# Reshaping a nanobody against a Pseudoalteromonas TonB domain protein

Target, a TonB C-terminal domain-containing protein from Pseudoalteromonas: MKILCVFLLLITSQFVHGQTTSISDQRPLADIQVQFLDQQGRWHRLQKIPNHRYPQELLNVEGKGCVISHFDISTSGQVKNIKIANIDPTRFSKQLQKVTRQLIRDWRWPEQEQQTKLTMRFDYCYESDKTRDEITQHCITQSEQECD

Starting nanobody: EVQLVESGGGVVQPGGSLRLSCAASGFIFSNYAMYWYRQAAGIERELIASITSRGSTYYVDSVKGRFTISRDNSENTMYLQMNSLRAEDTGLYYCARAPLPIRPPPGYGEDDAGYWGQGTLVTVSS

A model of the two together, with the target as the first chain:
């Protein structure tokens, strides 16, 4: 049942090739880290988020920050009752809330054996002049701090 | 506290059988998918079998037809019946629990277990 990280392998196996094609080498980089809270209070990082790009609404304002959200997943895989529990920083809260709700709503969940409540944390990281590895490490570090 | 305790390992000759048990506590056992992993010396842990909360099973090819995973939700215990054991089955066998009682979306559903036992050693030798 291991899901191959083909997405990550594509990026790493195409080392530098996809980063420098036809664009300026000074373009800002962005990353998103996603975690879920288990019933014992531990956070678990999703190792891969398929086909996910930094939301344009955040790019437009160079937005960054973190969001904690609660929502339900029904037995049919439908997402319901999305609530935003935490957002930081305040200056991006409108954009962060909107993009996070859209991201959660657009995810396609398989059928579930029972209705379940999830708590998830989203960390949006955008920094000028960072390499891909640097922005990823920065975002992991941010995700280990409180989101308040 | 989530606890998973494996037992039933030992030394067995090729062609022999062993039954492993995993006693679980600290969570609602019937809500979670459960896993067996094994680790041979010098190799990363590998998933060998899984069982969903409702009893659906999965096996990797190398054990299919020889190993049977099962669970008893009333006893909070998972089992691995290992038949026709081979030398390459030697290793540490770990019981593991999924981190959430959900089926994840494609591309997110890691078979990374959230919680692990300490392992029970199985040695298959002449």
């Amino acid at each position: 049942m291991k899901i191959l990280c083909v997405f990550l392998l594509l990026i790493t196996s195409q080392f530098v090739h996809g980063q420098t094609t036809s664009i300026s080498d000074q373009r800002p980089l962005a990353d998103i880290q996603v975690q879920f809270l288990d019933q014992q209070g531990r956070w678990h990082r999703l190792q891969k988020i398929p086909n996910h790009r930094y939301p344009q609404e955040l790019l437009n304002v160079e937005g960054k920050g973190c969001v904690i959200s609660h929502f339900d997943i029904s037995t049919s895989g439908q997402v319901k009752n999305i609530k935003i529990a935490n957002i930081d920083p305040t200056r991006f809260s409108k954009q962060l809330q909107k993009v996070t709700r859209q991201l959660i709503r657009d995810w396609r969940w398989p059928e579930q054996e029972q209705q379940t409540k999830l708590t998830m944390r989203f960390d949006y990281c955008y920094e000028s002049d960072k390499t891909r590895d640097e922005i990823t490490q920065h975002c992991i570090t941010q995700s280990e701090q409180e989101c308040d | 506290e989530v606890q998973l305790v494996e037992s039933g390992g030992g030394v067995v000759q090729p062609g022999g059988s062993l039954r492993l048990s995993c006693a679980a506590s600290g969570f609602i056992f019937s809500n979670y998918a459960m896993y067996w992993y094994r680790q041979a010396a010098g190799i990363e842990r590998e998933l060998i079998a899984s069982i969903t909360s409702r009893g659906s099973t999965y096996y990797v090819d190398s054990v299919k037809g020889r190993f049977t995973i099962s669970r008893d939700n009333s006893e909070n215990t998972m089992y691995l019946q290992m038949n026709s054991l081979r030398a390459e089955d030697t290793g540490l066998y770990y019981c593991a629990r999924a981190p959430l009682p959900i089926r994840p979306p494609p591309g997110y559903g890691e078979d990374d277990a959230g919680y692990w036992g300490q392992g029970t050693l199985v040695t298959v030798s002449s």

The site spans two stretches of strand and loop on the target, roughly F36 to P50 and W107 to L118. Hydrophobic target residues such as F36, W109 and L118 lie among polar ones such as D38, Q40 and E113. The nanobody meets them mostly with its long CDR3, while CDR1 reaches target Q39 and CDR2 reaches target E113.

All structures and binding effects here come from computation rather than experiment. Numbering is sequential along each chain, without an antibody scheme. Every substitution is in the nanobody, and each mutant is built on and compared with the running best, initially the starting design.

## 1. G109L+E110T+Y115S

In CDR3, G109 and E110 have no steady partner, while Y115 hydrogen-bonds to target D38 and lies against Q40 and R42. The mutant is predicted to bind worse and is set aside. It cannot be placed reliably on the target, so its contacts are unknown, but serine is probably too short to replace the tyrosine.

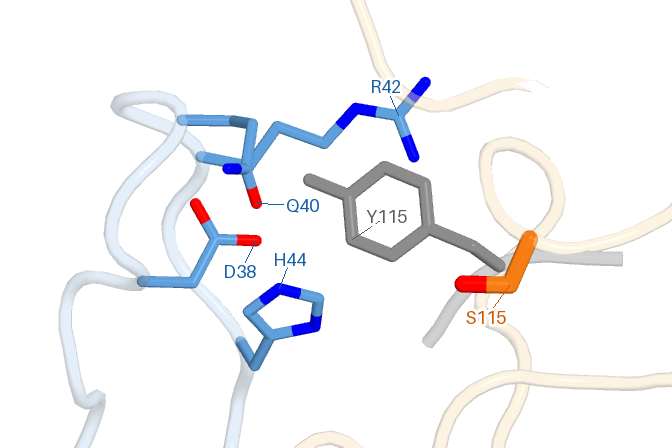
Y115S overlaid on the earlier pose, with the old side chain gray, the new one orange, and target D38, Q40, R42 and H44 blue. Each close-up shows one of several predicted models, with close polar atoms joined by dashes; the text goes by what most predictions agree on, which may be fewer bonds.

## 2. I102F+Y108V+D111F

CDR3's I102 rests on target W109, T116 and L118. Nanobody Y108 covers target L46, I49, P50 and W107, hydrogen-bonding to the last, while nanobody D111 has no lasting contact. Together these substitutions are predicted to impair binding. The pose is uncertain, but valine likely leaves the tyrosine's broad patch uncovered, and phenylalanine may crowd position 102.

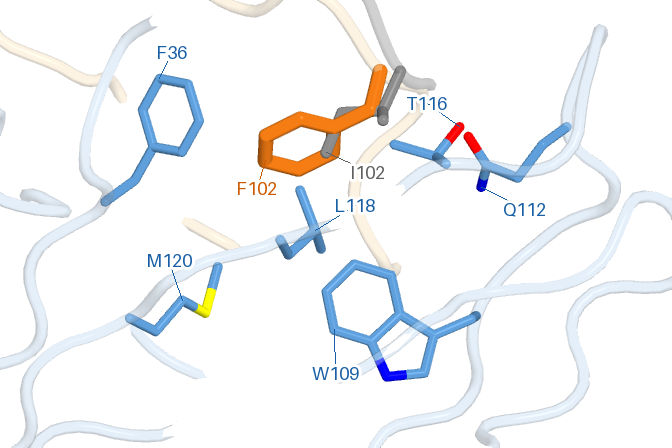
I102F among target F36, W109, T116 and L118.

## 3. L100Y+D111E

L100 in CDR3 sits against target F36, D38 and L118, whereas nanobody D111 is unengaged. This pair is predicted to diminish binding sharply, and no dependable pose emerges. Tyrosine may be too bulky for the leucine's place, though the conservative change at 111 could also contribute.

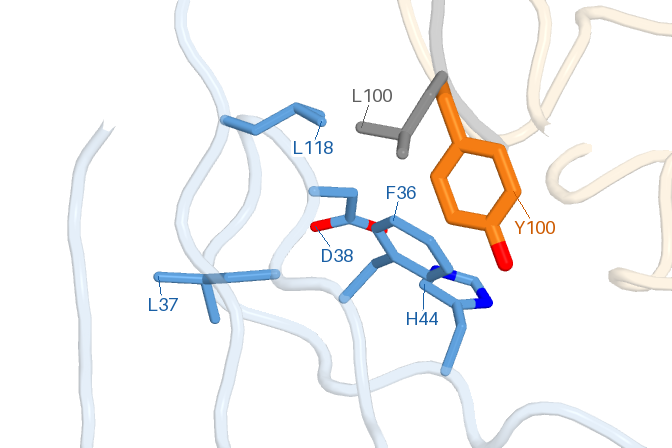
L100Y beside target F36, D38, H44 and L118.

## 4. R97A+Y115S

At opposite ends of CDR3, R97 hydrogen-bonds to target Q40, and Y115 contacts target D38, Q40 and R42. The mutant is predicted to bind far worse. Its placement is unresolved, but shortening both side chains plausibly strips this polar edge of its hydrogen-bond partners.

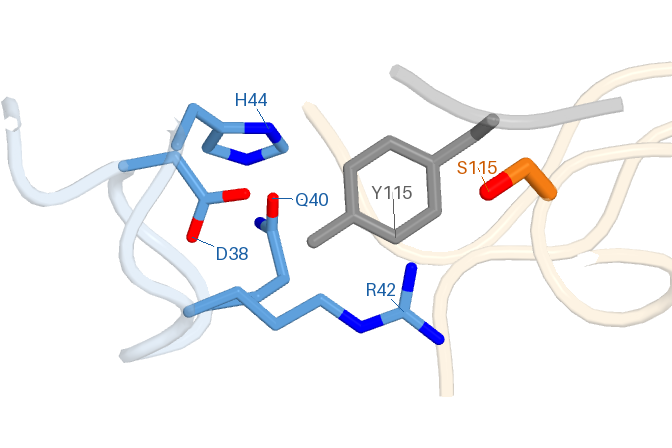
Y115S laid onto the earlier pose, with target D38, Q40, R42 and H44.

## 5. R97Y+P105K+Y115E

The same two partners of target Q40 change along with CDR3's P105, which leans on target W109. The combination is predicted to impair binding severely and gives no trustworthy pose. Glutamate at 115 could be repelled by target D38, and losing the proline may loosen the loop.

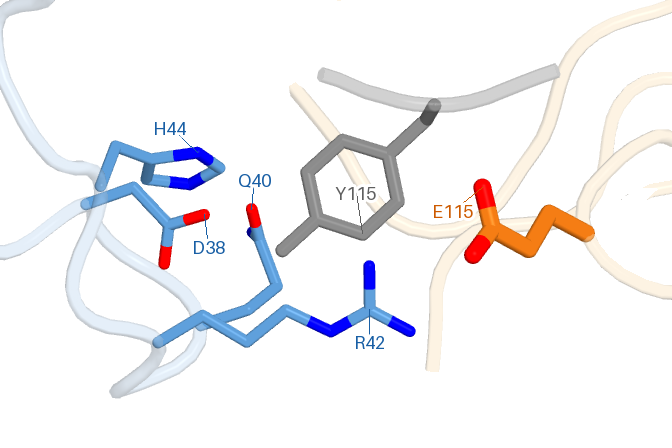
Y115E superposed on the earlier pose, near target D38, Q40, R42 and H44.

## 6. R103A+G107D+Y108D

Within CDR3, R103 forms a salt bridge with target E113 and a backbone hydrogen bond to target Q112. Nanobody G107 grazes target K48 and P50, and Y108 covers the patch around target I49 and W107. This mutant is predicted to bind much worse. Its contacts cannot be assigned, but a charged aspartate seems a poor replacement for an aromatic ring on a hydrophobic surface.

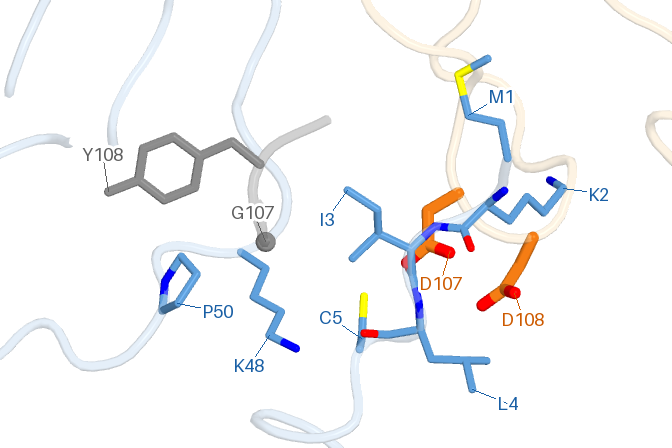
Y108D+G107D laid onto the earlier pose, with target M1 through C5, K48 and P50.

## 7. Y32L+D112E

Y32 in CDR1 hydrogen-bonds to target Q39, and D112 in CDR3 brushes target Q47. Changing both is predicted to diminish binding greatly, leaving the pose undetermined. Leucine cannot make the tyrosine's side-chain hydrogen bond, although these modest contacts hardly explain so large a loss.

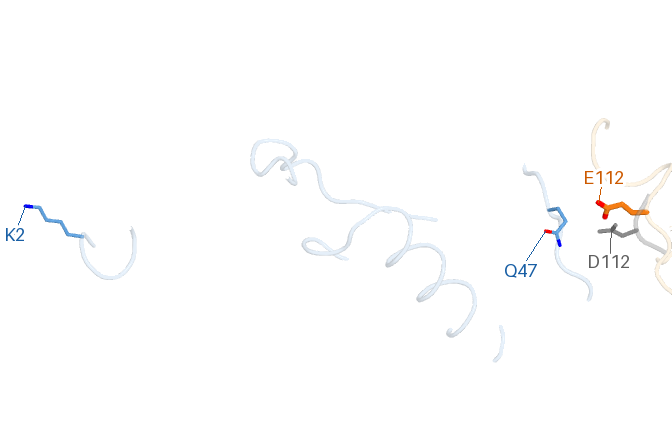
D112E with target K2 and Q47.

## 8. R97Y+I102N+D111E

These CDR3 substitutions replace R97, bonded to target Q40; I102, seated on target W109, T116 and L118; and the unengaged D111. The result is predicted to bind worse. No reliable structure shows why, but burying a polar asparagine against tryptophan and leucine is probably costly.

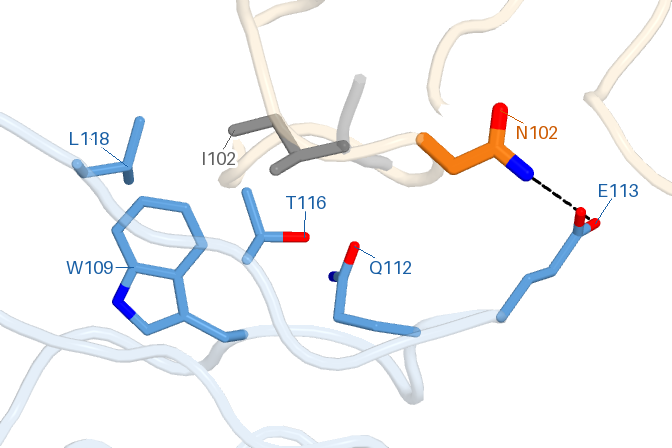
I102N near target W109, Q112, T116 and L118.

## 9. L100F+E110H

CDR3's L100 touches target F36, D38 and L118, while its E110 holds nothing steadily. The two substitutions are predicted to impair binding heavily, with no settled pose. The parallel with L100Y suggests that an aromatic ring fits poorly here, though neither substitution is tested alone.

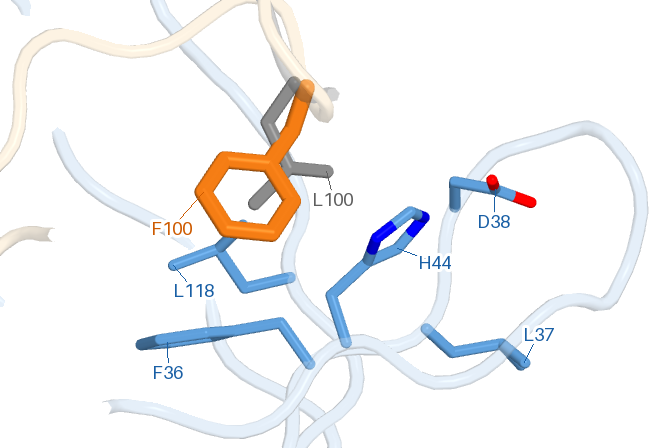
L100F beside target F36, D38, H44 and L118.

## 10. N31K+Y32S

In CDR1, N31 skims target Q114 and Y32 bonds to target Q39. The mutant is predicted to bind far worse and cannot be positioned with confidence. Both mutants lacking Y32 fare badly, so the tyrosine may help support the starting pose.

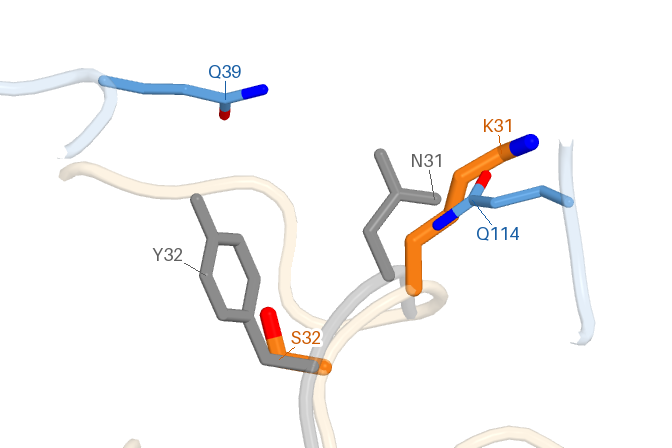
N31K+Y32S overlaid on the earlier pose, with target Q39 and Q114.

## 11. L100M+R103V

In CDR3, L100 lies on the surface around target F36, and R103 pairs with target E113. Replacing them is predicted to diminish binding. The new arrangement is unclear, but flexible methionine may fill the leucine's space less neatly, and valine offers nothing polar to the target's acidic loop.

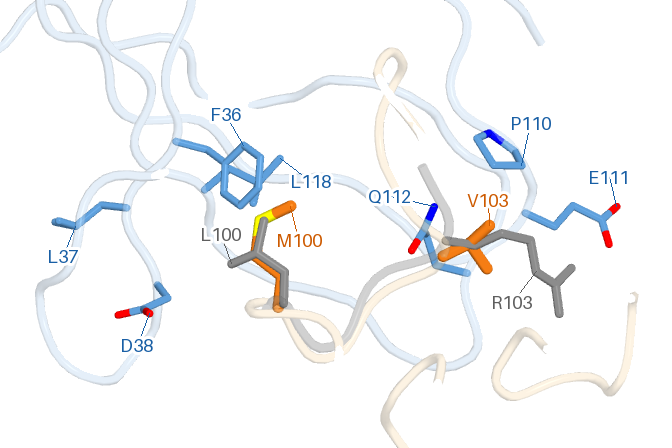
L100M+R103V with target F36, D38, P110, E111, Q112 and L118.

## 12. R97S+P101L+G109Q

CDR3 residues R97 and P101 contact target Q40 and Q39 respectively, and nanobody G109 has no regular partner. This mutant is predicted to bind worse, so the starting design is still the running best. With the pose in doubt, a lost hydrogen bond and a more flexible loop are only plausible causes.

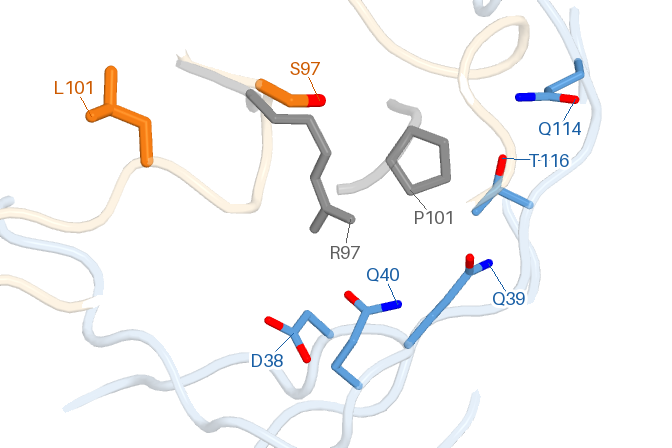
P101L+R97S laid onto the earlier pose, near target D38, Q39, Q40, Q114 and T116.

## 13. I102L+A113P

I102 occupies the patch formed by target W109, T116 and L118, while A113, later in CDR3, makes no persistent contact. The pair is predicted to improve binding, and both substitutions are carried forward in the new running best.

The pose shifts, with nanobody L102 resting on target W109 and T116, and P113 just reaching target H44. These contacts do not obviously explain the gain. Leucine keeps the aliphatic character that phenylalanine and asparagine lack, and proline may steady the loop by restricting its backbone. Either could be responsible.

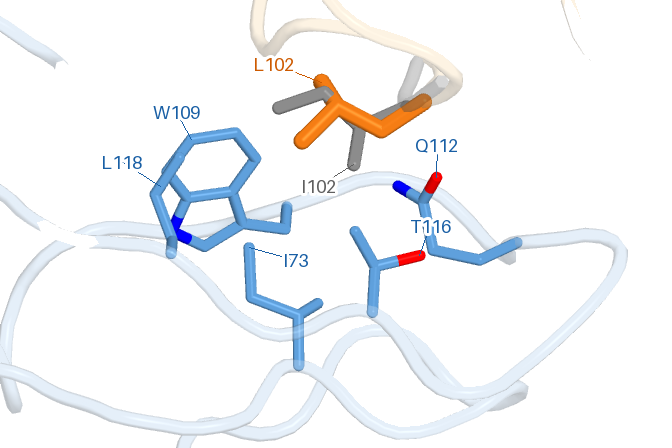
I102L among target I73, W109, Q112, T116 and L118.

## 14. N31D+S53M+G114I

In the running best, CDR1's N31 grazes target Q114, CDR2's S53 hydrogen-bonds to target E113, and the backbone of CDR3's G114 bonds to target R42. The substitutions are predicted to impair binding greatly, and no convincing pose results. Methionine lacks the serine hydroxyl, and branched isoleucine may resist a backbone shape that glycine adopts easily.

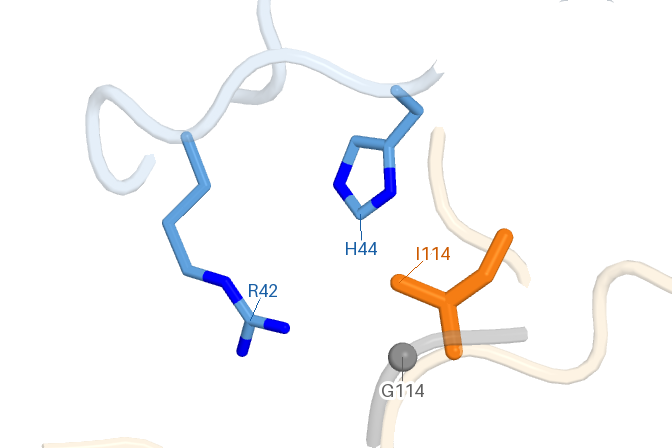
G114I next to target R42 and H44.

## 15. R103N+P104L+E110V

CDR3's R103 now lies against target P110 and keeps its backbone bond to Q112, without the original salt bridge. Nanobody P104 only brushes target W109 and P110, and nanobody E110 only skims target H44 and R45. This combination is predicted to boost binding strongly, and all three substitutions pass into the running best.

The pose shifts again. Nanobody N103 hydrogen-bonds to the backbone of target E111 and retains the bond to Q112. Nanobody L104 settles on target L46 and W109, and V110 on target F36, H44 and R45. Elsewhere, nanobody R54 gains a salt bridge with target E111, S53 presses against target E113, and L100 reaches target Q39. In exchange, framework V2 loses its packing against target Q40, and nanobody Y32 and R97 lose their hydrogen bonds to target Q39 and Q40.

Turning glancing contacts into hydrophobic packing probably outweighs those losses, though no single substitution can take the credit. Threonine and histidine at 110 appear in poorer mutants, so removing that charge does not guarantee a gain.

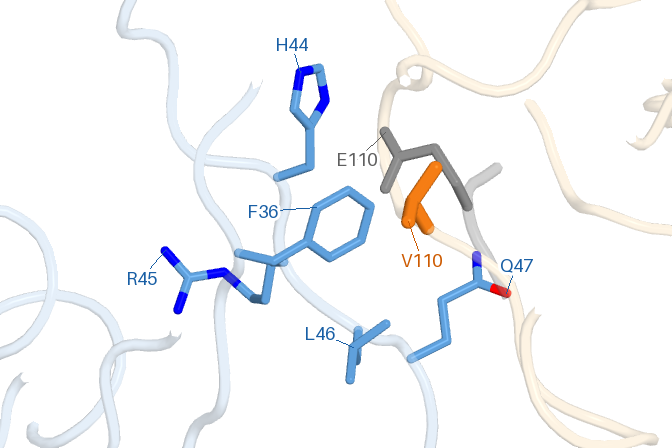
E110V with target F36, H44, R45, L46 and Q47.

## 16. R54Y+L100P+Y115H

CDR2's R54 forms salt bridges with target E111 and E113. In CDR3, L100 rests on target F36, D38 and Q39, and Y115 hydrogen-bonds to target Q40. The mutant is predicted to bind far worse and is not kept.

Nanobody Y54 lies against target E111 without the charge pairing, P100 scarcely reaches target D38 and Q39, and H115 has no stable partner. Nanobody L104 picks up target F36, apparently too little to offset the lost electrostatics and packing.

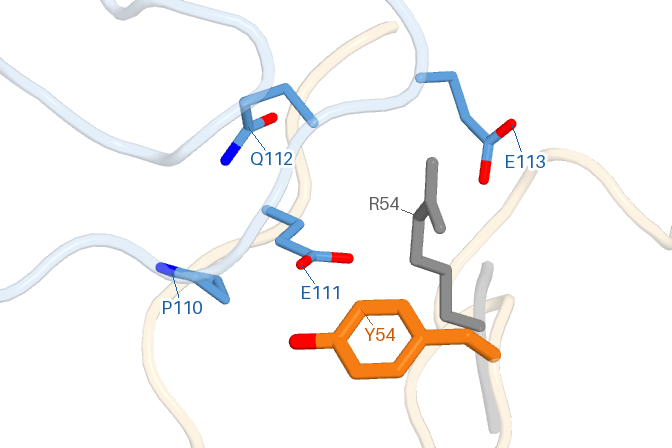
R54Y beside target P110, E111, Q112 and E113.

## 17. N103F+L104I+V110E

In CDR3, N103 hydrogen-bonds to target E111 and Q112, L104 sits on target L46 and W109, and V110 meets target F36, H44 and R45. These substitutions are predicted to diminish binding steeply, and the running best stands.

Nanobody F103 takes up the patch of target F36, W109, T116 and L118, while L102 loses target W109. Nanobody I104 lies along target P110, Q112 and E113 and takes over the backbone bond to Q112, and the restored E110 retains only target F36. CDR2 loses both the S53 packing and the R54 salt bridge at target E113. The loop seems to slip by one residue, perhaps to bury the phenylalanine, at its neighbors' expense.

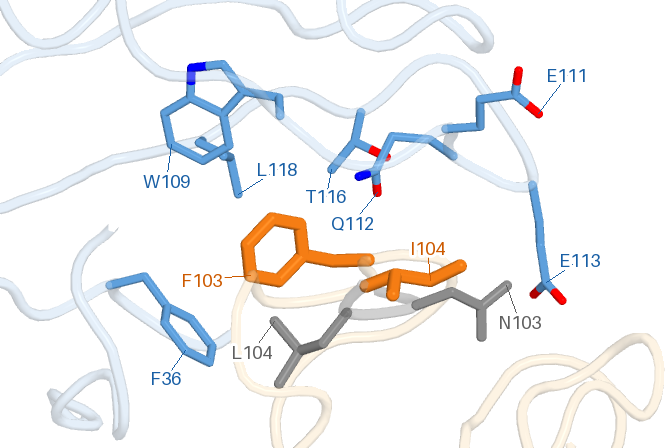
N103F+L104I with the old binder laid onto the new pose, among target F36, W109, Q112, E113, T116 and L118.

## The resulting design and what the target wants

The overall best is mutant 15, which carries I102L+R103N+P104L+E110V+A113P and is predicted, in a confident pose, to bind far better than the start.

Final sequence: EVQLVESGGGVVQPGGSLRLSCAASGFIFSNYAMYWYRQAAGIERELIASITSRGSTYYVDSVKGRFTISRDNSENTMYLQMNSLRAEDTGLYYCARAPLPLNLPPGYGVDDPGYWGQGTLVTVSS

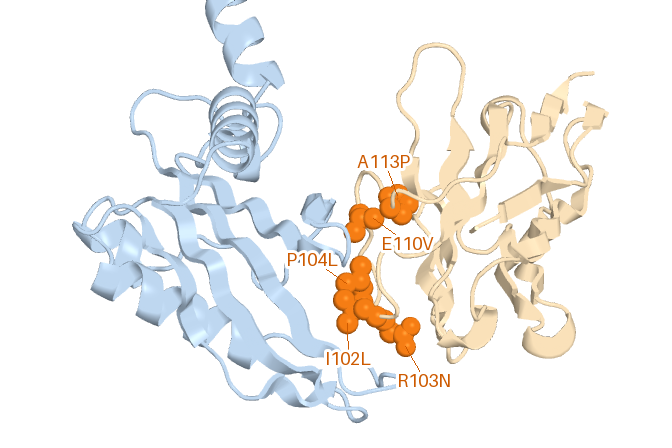
The whole final complex, with the target pale blue, the nanobody pale orange, and side chains that differ from the start as orange spheres.

Because every mutant combines substitutions, preferences at single positions are inferences. The predictions favor a CDR3 that lays moderately sized aliphatic side chains across the target's hydrophobic surface: L100 on target F36, L102 on target W109, T116 and L118, L104 on target L46 and W109, and V110 on target F36 and H44. Nanobody P99, P105 and the aromatic Y108 extend that packing.

Around this core, they favor matched polar partners. Nanobody S53 and R54 offer a hydroxyl and a positive charge to the target's acidic loop at E111 and E113, and N103 bonds to that loop's backbone. The backbones of nanobody G109, D111 and D112 bond to target Q47, R45 and H44 respectively, with D111 also forming a salt bridge to R45. Nanobody Y115 holds target Q40.

The predictions disfavor mutants with aromatics, methionine or proline at nanobody position 100, phenylalanine or asparagine at 102, or hydrophobic residues at 103. They also disfavor those that give up Y32, S53, R54, R97, Y108, G114 or Y115, although Y32 and R97 are tested only in the starting pose.